# Reading a nanobody interface with acylphosphatase

Target, acylphosphatase from Oligoflexus: MGKVAKRYYFKGRVQGVGFRYHTHSIAAAFPVQGFVQNLPDGRVEMHAEGEEEVLAALVEAIQDRFTGYIHSYEVQDVTALQLKGFEIRR

Starting nanobody: QVQLQESGGGLVQAGGSLRLSCAASGNTLGGHANGWYRQAPGKEREFVAAIAKNAPPVYADSVKGRFTISRDNAKNTVYLQMNSLKPEDTAVYYCASISNGYWGQGTQVTVSS

In silico complex, binder last:
């Protein structure tokens, strides 16, 4: 299958700007599973599971949508949660 | 405002080929993620292929090795070359500007056995 799981932490003007909503819409366009949620420190966390190339394309699409809002992001390889679909979490 | 127009669909026998085109107007496709999707009767719309600015093109497992997505930035057009077509490829095919959420109206592809 070649699936991987990654956790992204987006920094910048990423809360209160529709980030989770648009990220969910973009993610629904790719064969990925996961979630996106706001963190109390102002970051947005995204967990994504899929082929590595698909995850790279997903992140590029999100960065394109939010040009000027994302200042940086961190990425970690994580253990897959085998989630169904892609959801917005609190 | 972006408008997307698919073309190139039609009836083809199994084993045949078709090339779909998605012409954009109002905005450039270059530098944005673009994709092809399909929807068979009674089924949900499913991912077929996507092309991004820098990342390599990506494909659904069901079409890998048979379909190729490409982009001609000078013509502001995205293509889907479909080879070795099967009856299960029968669907309405939609193109999309993924980052911006724009969708075309679709073009019918019918593969007869």
């Amino acid at each position: 299958m070649g699936k991987v799981a990654k956790r992204y932490y987006f920094k910048g003007r990423v809360q209160g700007v529709g980030f989770r909503y648009h990220t969910h819409s973009i993610a629904a366009a790719f064969p990925v599973q996961g979630f996106v949620q706001n963190l109390p420190d102002g970051r947005v966390e995204m967990h994504a599971e899929g082929e590595e190339e698909v995850l790279a394309a997903l992140v590029e699409a999100i960065q394109d949508r939010f040009t000027g809002y994302i200042h940086s992001y961190e990425v970690q390889d994580v253990t897959a949660l085998q989630l169904k679909g892609f959801e917005i979490r609190r | 405002q972006v408008q997307l127009q698919e073309s190139g669909g039609g009836l083809v026998q199994a084993g045949g080929s078709l090339r779909l085109s998605c012409a954009a107007s109002g905005n450039t496709l270059g530098g944005h993620a673009n994709g092809w999707y399909r929807q068979a009767p009674g089924k949900e719309r499913e991912f077929v292929a996507a092309i991004a600015k820098n990342a390599p093109p990506v494909y659904a497992d069901s079409v890998k090795g048979r379909f190729t997505i490409s982009r001609d930035n000078a013509k502001n057009t995205v293509y889907l070359q479909m080879n070795s077509l099967k009856p299960e490829d029968t669907a309405v095919y939609y193109c999309a500007s993924i980052s911006n959420g724009y969708w075309g109206q679709g073009t019918q592809v019918t593969v007869s056995s």

The site spans a helical stretch of the target from E53 to R65, along with helical I26 and A29 and loop residues F30, P31 and E51. Each variant is built on the best design so far, the incumbent, and compared with it. Mutations are always in the binder, and numbering runs sequentially along each chain.

All structures and binding changes here are computed predictions, unconfirmed by measurement.

## CDR2 and CDR3 contacts

Does the K53→S + A55→T variant retain less affinity than the starting design?

Prediction: No, about the same. Binder position 53 hydrogen-bonds to target E60 through its backbone, which serine preserves. T55 still packs against target A56 and adds a hydrogen bond to E60, without an evident net benefit.

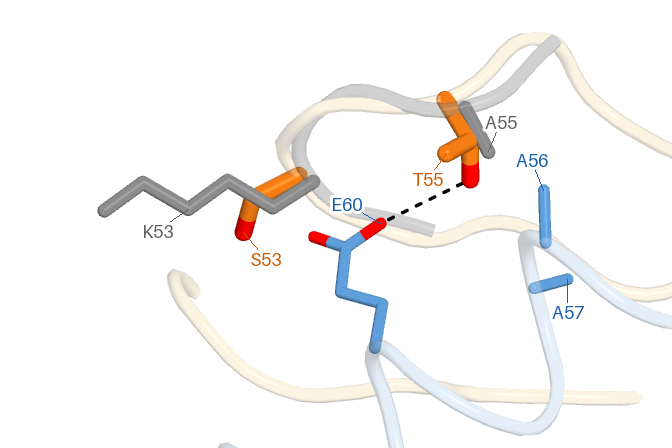
A55→T and K53→S beside target A56, A57 and E60, with old side chains gray, new ones orange and target residues blue. Each close-up shows one of several predicted models, with close polar atoms joined by dashes; the text counts only contacts that most of the models share.

What is the expected binding outcome of N54→I + I98→L?

Prediction: Probably diminished binding. I54 trades asparagine's side-chain hydrogen bond to target E60 for packing, while L98 rests against target F30 as isoleucine does. Either the lost polar contact or the reshaped packing could be responsible.

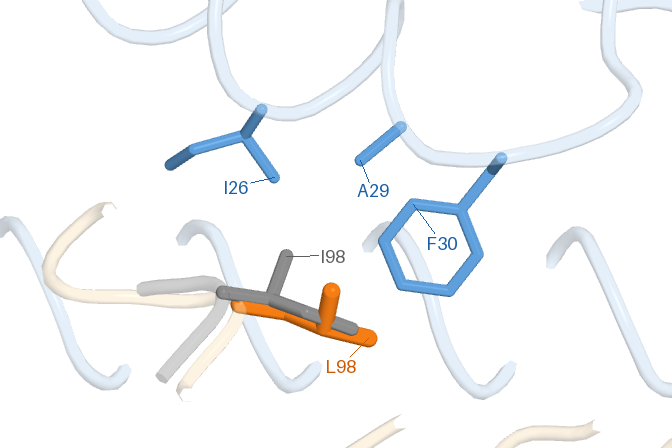
I98→L beside target I26, A29 and F30.

## Position 33 and CDR2

Plainly, does A33→Y help or harm binding?

Prediction: It harms it greatly. Binder A33, in CDR1, only grazes target A61, and with tyrosine no reliable complex emerges. The ring may be too large for the space beside the helix.

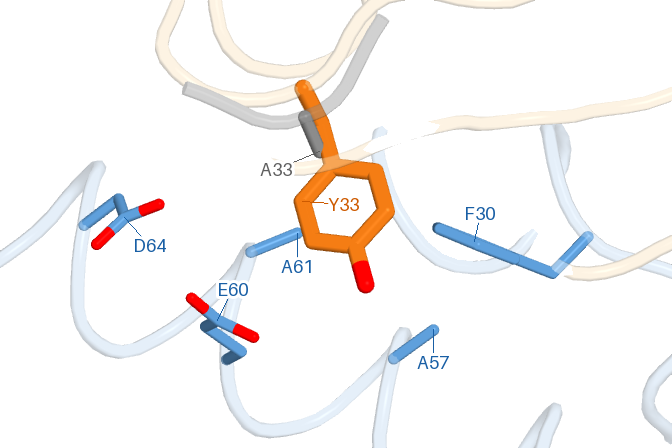
A33→Y beside target F30, A57, E60, A61 and D64.

Does A33→G + K53→P retain less affinity than the incumbent?

Prediction: Yes, far less, with no convincing bound arrangement. Glycine removes the methyl near target A61, and proline lacks the backbone NH that position 53 could donate to target E60. Either might unsettle the interface.

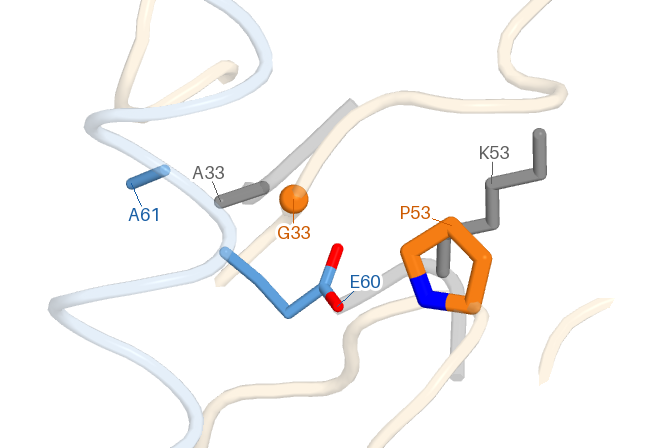
A33→G and K53→P beside target E60 and A61.

What should we expect from A55→L + V58→S?

Prediction: Probably much weaker binding. The binder no longer finds a dependable placement. Leucine may crowd target A56, where alanine fits, while serine offers less nonpolar surface than valine to target E53 and V54.

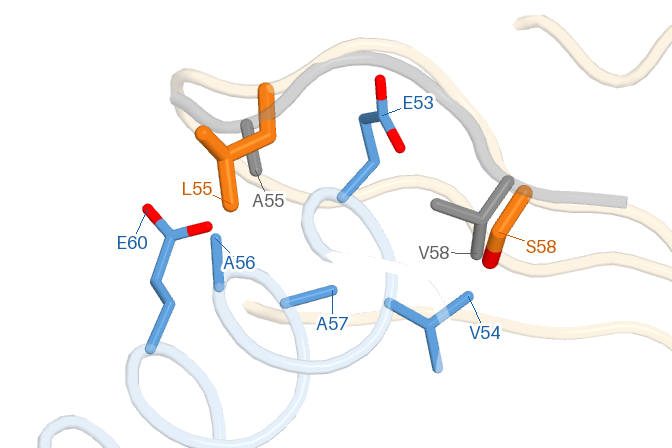
A55→L and V58→S beside target E53, V54, A56, A57 and E60.

Does A33→V help or harm binding?

Prediction: It helps. V33 packs against target E60 and A61, where alanine hardly reaches. Binder S99 also settles against A61, and binder N54 exchanges its side-chain hydrogen bond to E60 for packing. Valine seems to fill a gap too small for tyrosine. This variant becomes the incumbent.

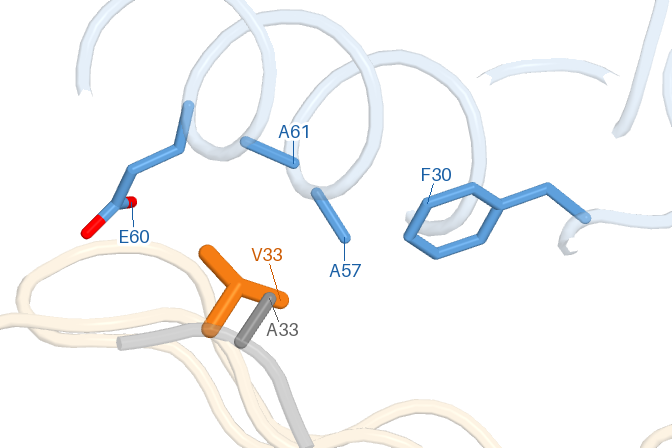
A33→V beside target F30, A57, E60 and A61.

Does K53→S alone retain less affinity than the incumbent?

Prediction: No, roughly the same. The backbone bond to target E60 persists, suggesting that lysine's charge adds little here. K53 stays.

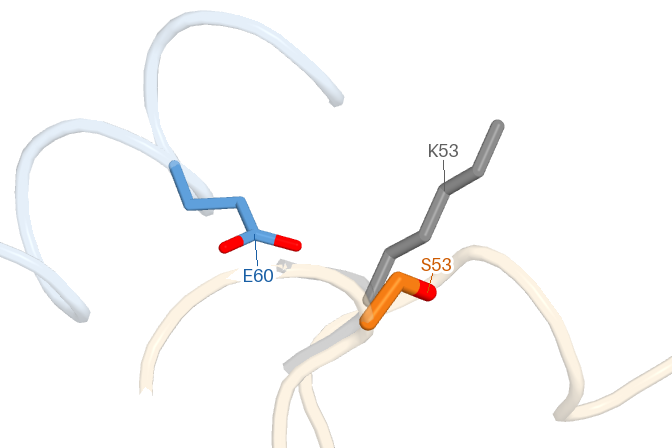
K53→S beside target E60.

## Along the helix from E53 to R65

What is the expected outcome of A55→T + N100→F?

Prediction: Probably improved binding. T55 adds a hydrogen bond to target E60, and binder N54 regains its own. In CDR3, N100 merely brushes target R65, whereas F100 packs against target D64 and R65; aromatic rings often sit well against arginine. Neither mutation is tested alone, and both carry forward.

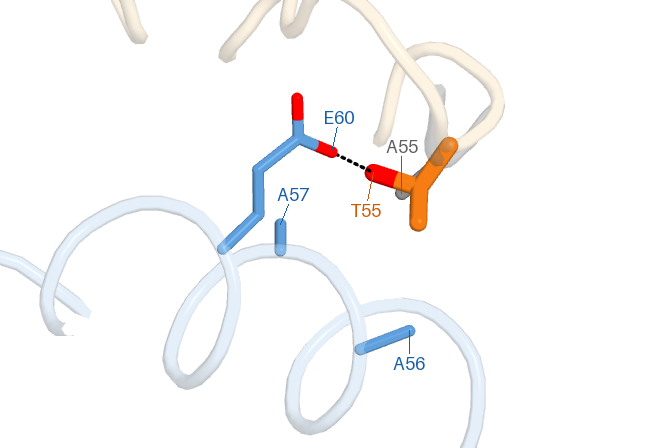
A55→T beside target A56, A57 and E60.

Does T55→K + V58→N help or harm binding?

Prediction: It harms it badly. K55 still touches target A56 but loses both hydrogen bonds to target E60, despite its complementary charge. Binder N54 loses its side-chain bond and packing there too. N58 keeps contact with target V54 but not E53. The two mutations' effects cannot be separated.

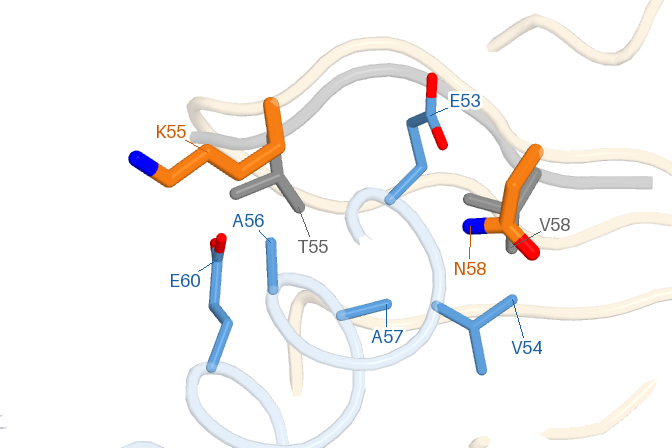
V58→N and T55→K beside target E53, V54, A56, A57 and E60.

Does N54→R retain less affinity than the incumbent?

Prediction: No, about as much. Arginine keeps the backbone bond and packing at target E60 but moves its side-chain hydrogen bond to target Q63, apparently an even exchange. The incumbent stands.

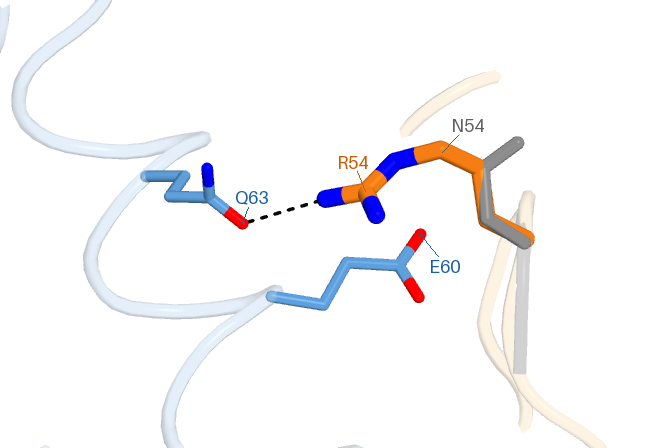
N54→R beside target E60 and Q63.

## CDR1 at D64, CDR2 at the helix's other end

What is the likely result of H32→N + N54→R?

Prediction: Probably improved binding. N32 keeps histidine's packing and hydrogen bond at target D64 and adds a backbone bond to it. R54 again reaches target Q63, while binder S99 loses its bond to the backbone of target A61. Since N54→R alone changes little, the gain likely comes from N32, alone or in concert with R54. Both join the incumbent.

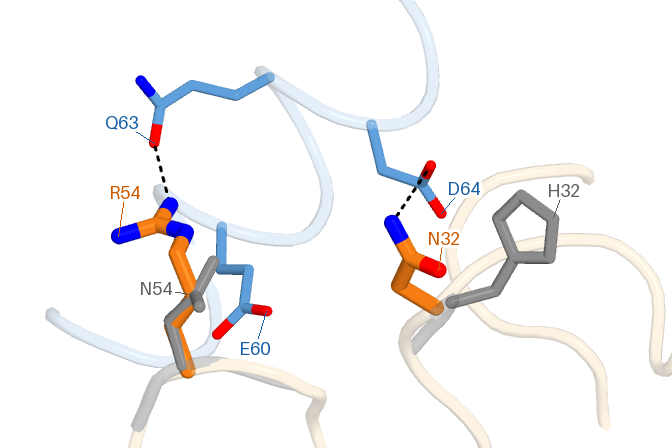
N54→R and H32→N beside target E60, Q63 and D64.

Does V58→E + S99→N help or harm binding?

Prediction: It harms it severely, leaving no trustworthy model of the complex. Glutamate would bring negative charge near target E51 and E53. Asparagine may also overfill the spot where serine packs against target A61 and hydrogen-bonds to target D64.

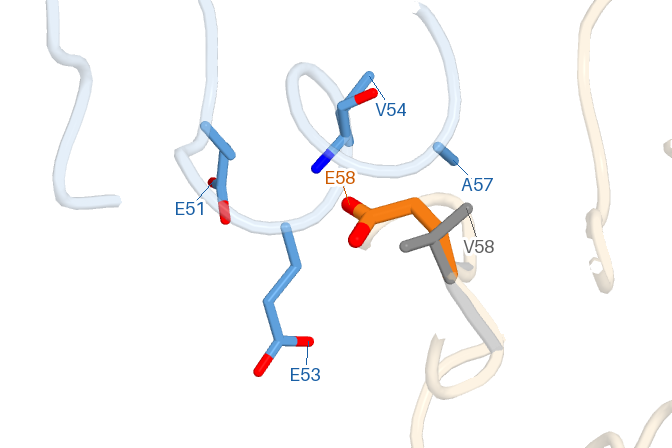
V58→E, laid onto the earlier design's pose, beside target E51, E53, V54 and A57.

Does N32→D + P57→G retain less affinity than the incumbent?

Prediction: Yes, less. D32 keeps the backbone bond and packing at target D64 but replaces the side-chain hydrogen bond with two negative charges close together. Repulsion is a plausible cause. Position 57 only skims target E53 either way, though glycine could loosen CDR2.

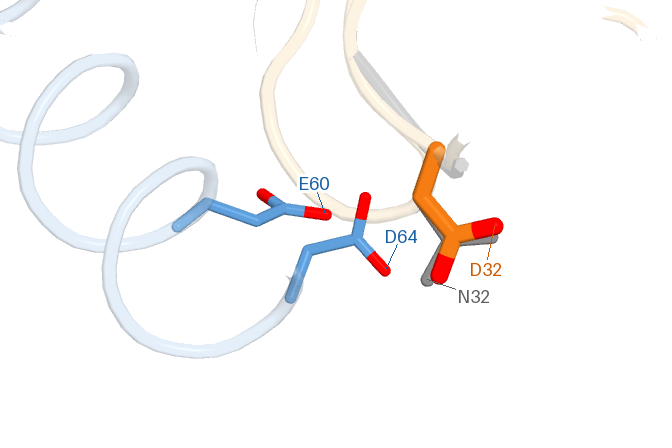
N32→D beside target E60 and D64.

What should we expect from N32→I?

Prediction: Probably unchanged binding. I32 gives up the side-chain hydrogen bond to target D64, keeps the backbone one, and packs against both D64 and target E60. Binder S99 recovers its bond to target A61. These gains seem to offset the loss, and N32 stays.

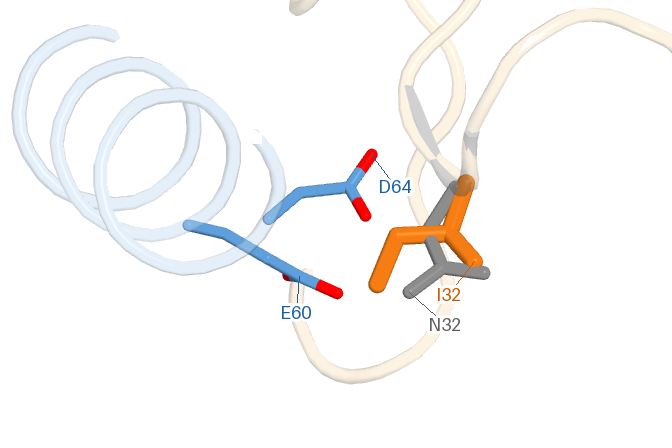
N32→I beside target E60 and D64.

Does G31→N + N32→D help or harm binding?

Prediction: It harms it. Position 31 stays marginal to target D64, while D32 loses both hydrogen bonds and nearly all contact with it. Binder S99 also lets go of D64. Binder R54 leaves target Q63 to form a salt bridge with D64, apparently too little compensation. Repulsion again fits, although N31 may contribute.

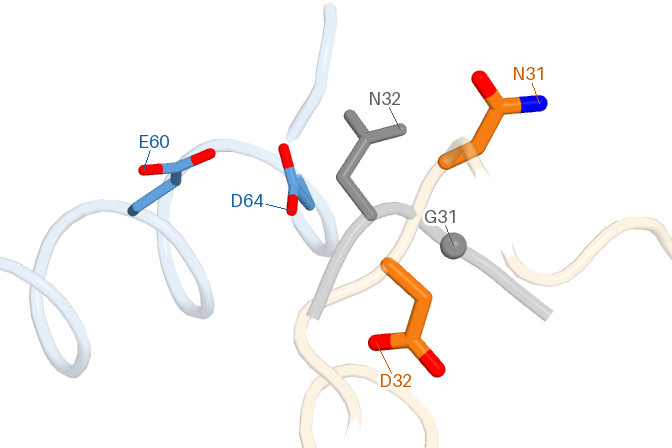
N32→D and G31→N beside target E60 and D64.

Does T55→I + V58→S retain less affinity than the incumbent?

Prediction: Yes, far less. I55 packs against target A56 and A57 but loses both hydrogen bonds to target E60. S58 still touches target E53 and V54. The lost bonds are the more visible explanation, but serine's smaller, polar side chain may matter too.

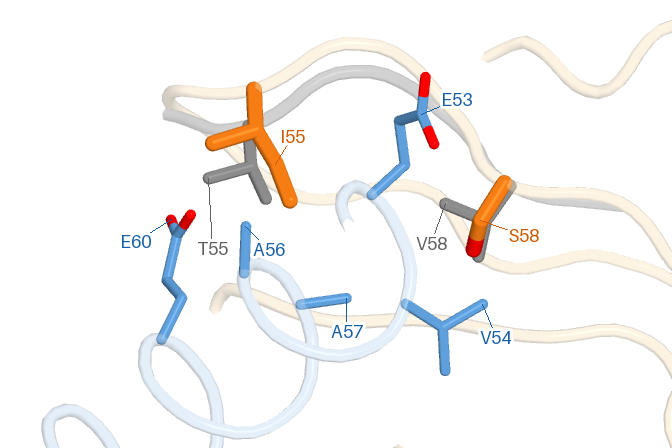
T55→I and V58→S beside target E53, V54, A56, A57 and E60.

What is the expected outcome of T55→S + P57→T?

Prediction: Probably unchanged binding. S55 preserves both bonds to target E60 and adds one to the backbone of target A56, so a small hydroxyl side chain seems sufficient. T57 makes no lasting target contact, and proline makes hardly any. The incumbent stands.

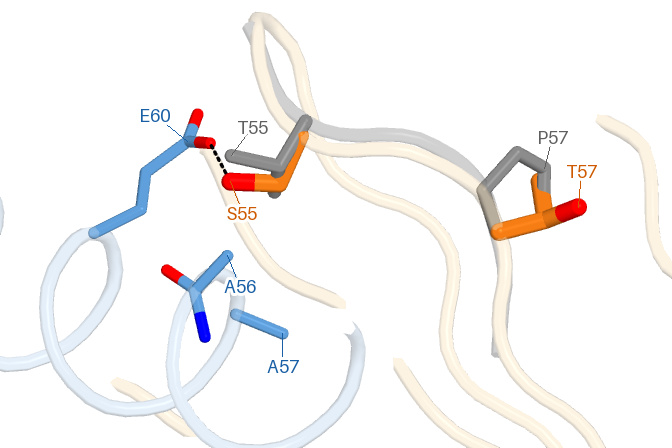
T55→S and P57→T beside target A56, A57 and E60.

## The whole interface

The best design carries H32→N + A33→V + N54→R + A55→T + N100→F. It is predicted to bind far better than the start, with a confidently modelled interface.

Its sequence: QVQLQESGGGLVQAGGSLRLSCAASGNTLGGNVNGWYRQAPGKEREFVAAIAKRTPPVYADSVKGRFTISRDNAKNTVYLQMNSLKPEDTAVYYCASISFGYWGQGTQVTVSS

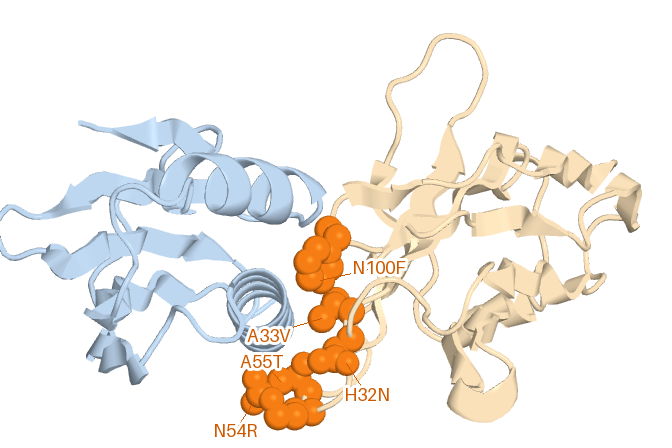
The final complex, with the target pale blue, the binder pale orange and side chains that differ from the start as orange spheres.

The predictions favor a binder that surrounds two target acids, E60 and D64, with hydrogen bonds and close packing. E60 engages the backbone of binder positions 53 to 55. Lysine or serine serves at 53, asparagine or arginine at 54, and threonine or serine at 55. At D64, they favor uncharged asparagine or isoleucine at binder position 32, supported by S99 and by F100, which also covers target R65. Between the acids, binder position 33 suits a compact hydrophobe, valine.

Binder V58 is best kept against target E53 and V54: every variant replacing it fares far worse, though each has a second mutation. Other contacts persist from the start: binder I98 on target F30, framework Y37 and F47 on target A29 and P31, and framework K64 in a salt bridge with target E51.

The predictions disfavor tyrosine at binder position 33 and, on evidence from paired mutations only, acids at 32 or 58, bulky side chains at 55, and proline at 53.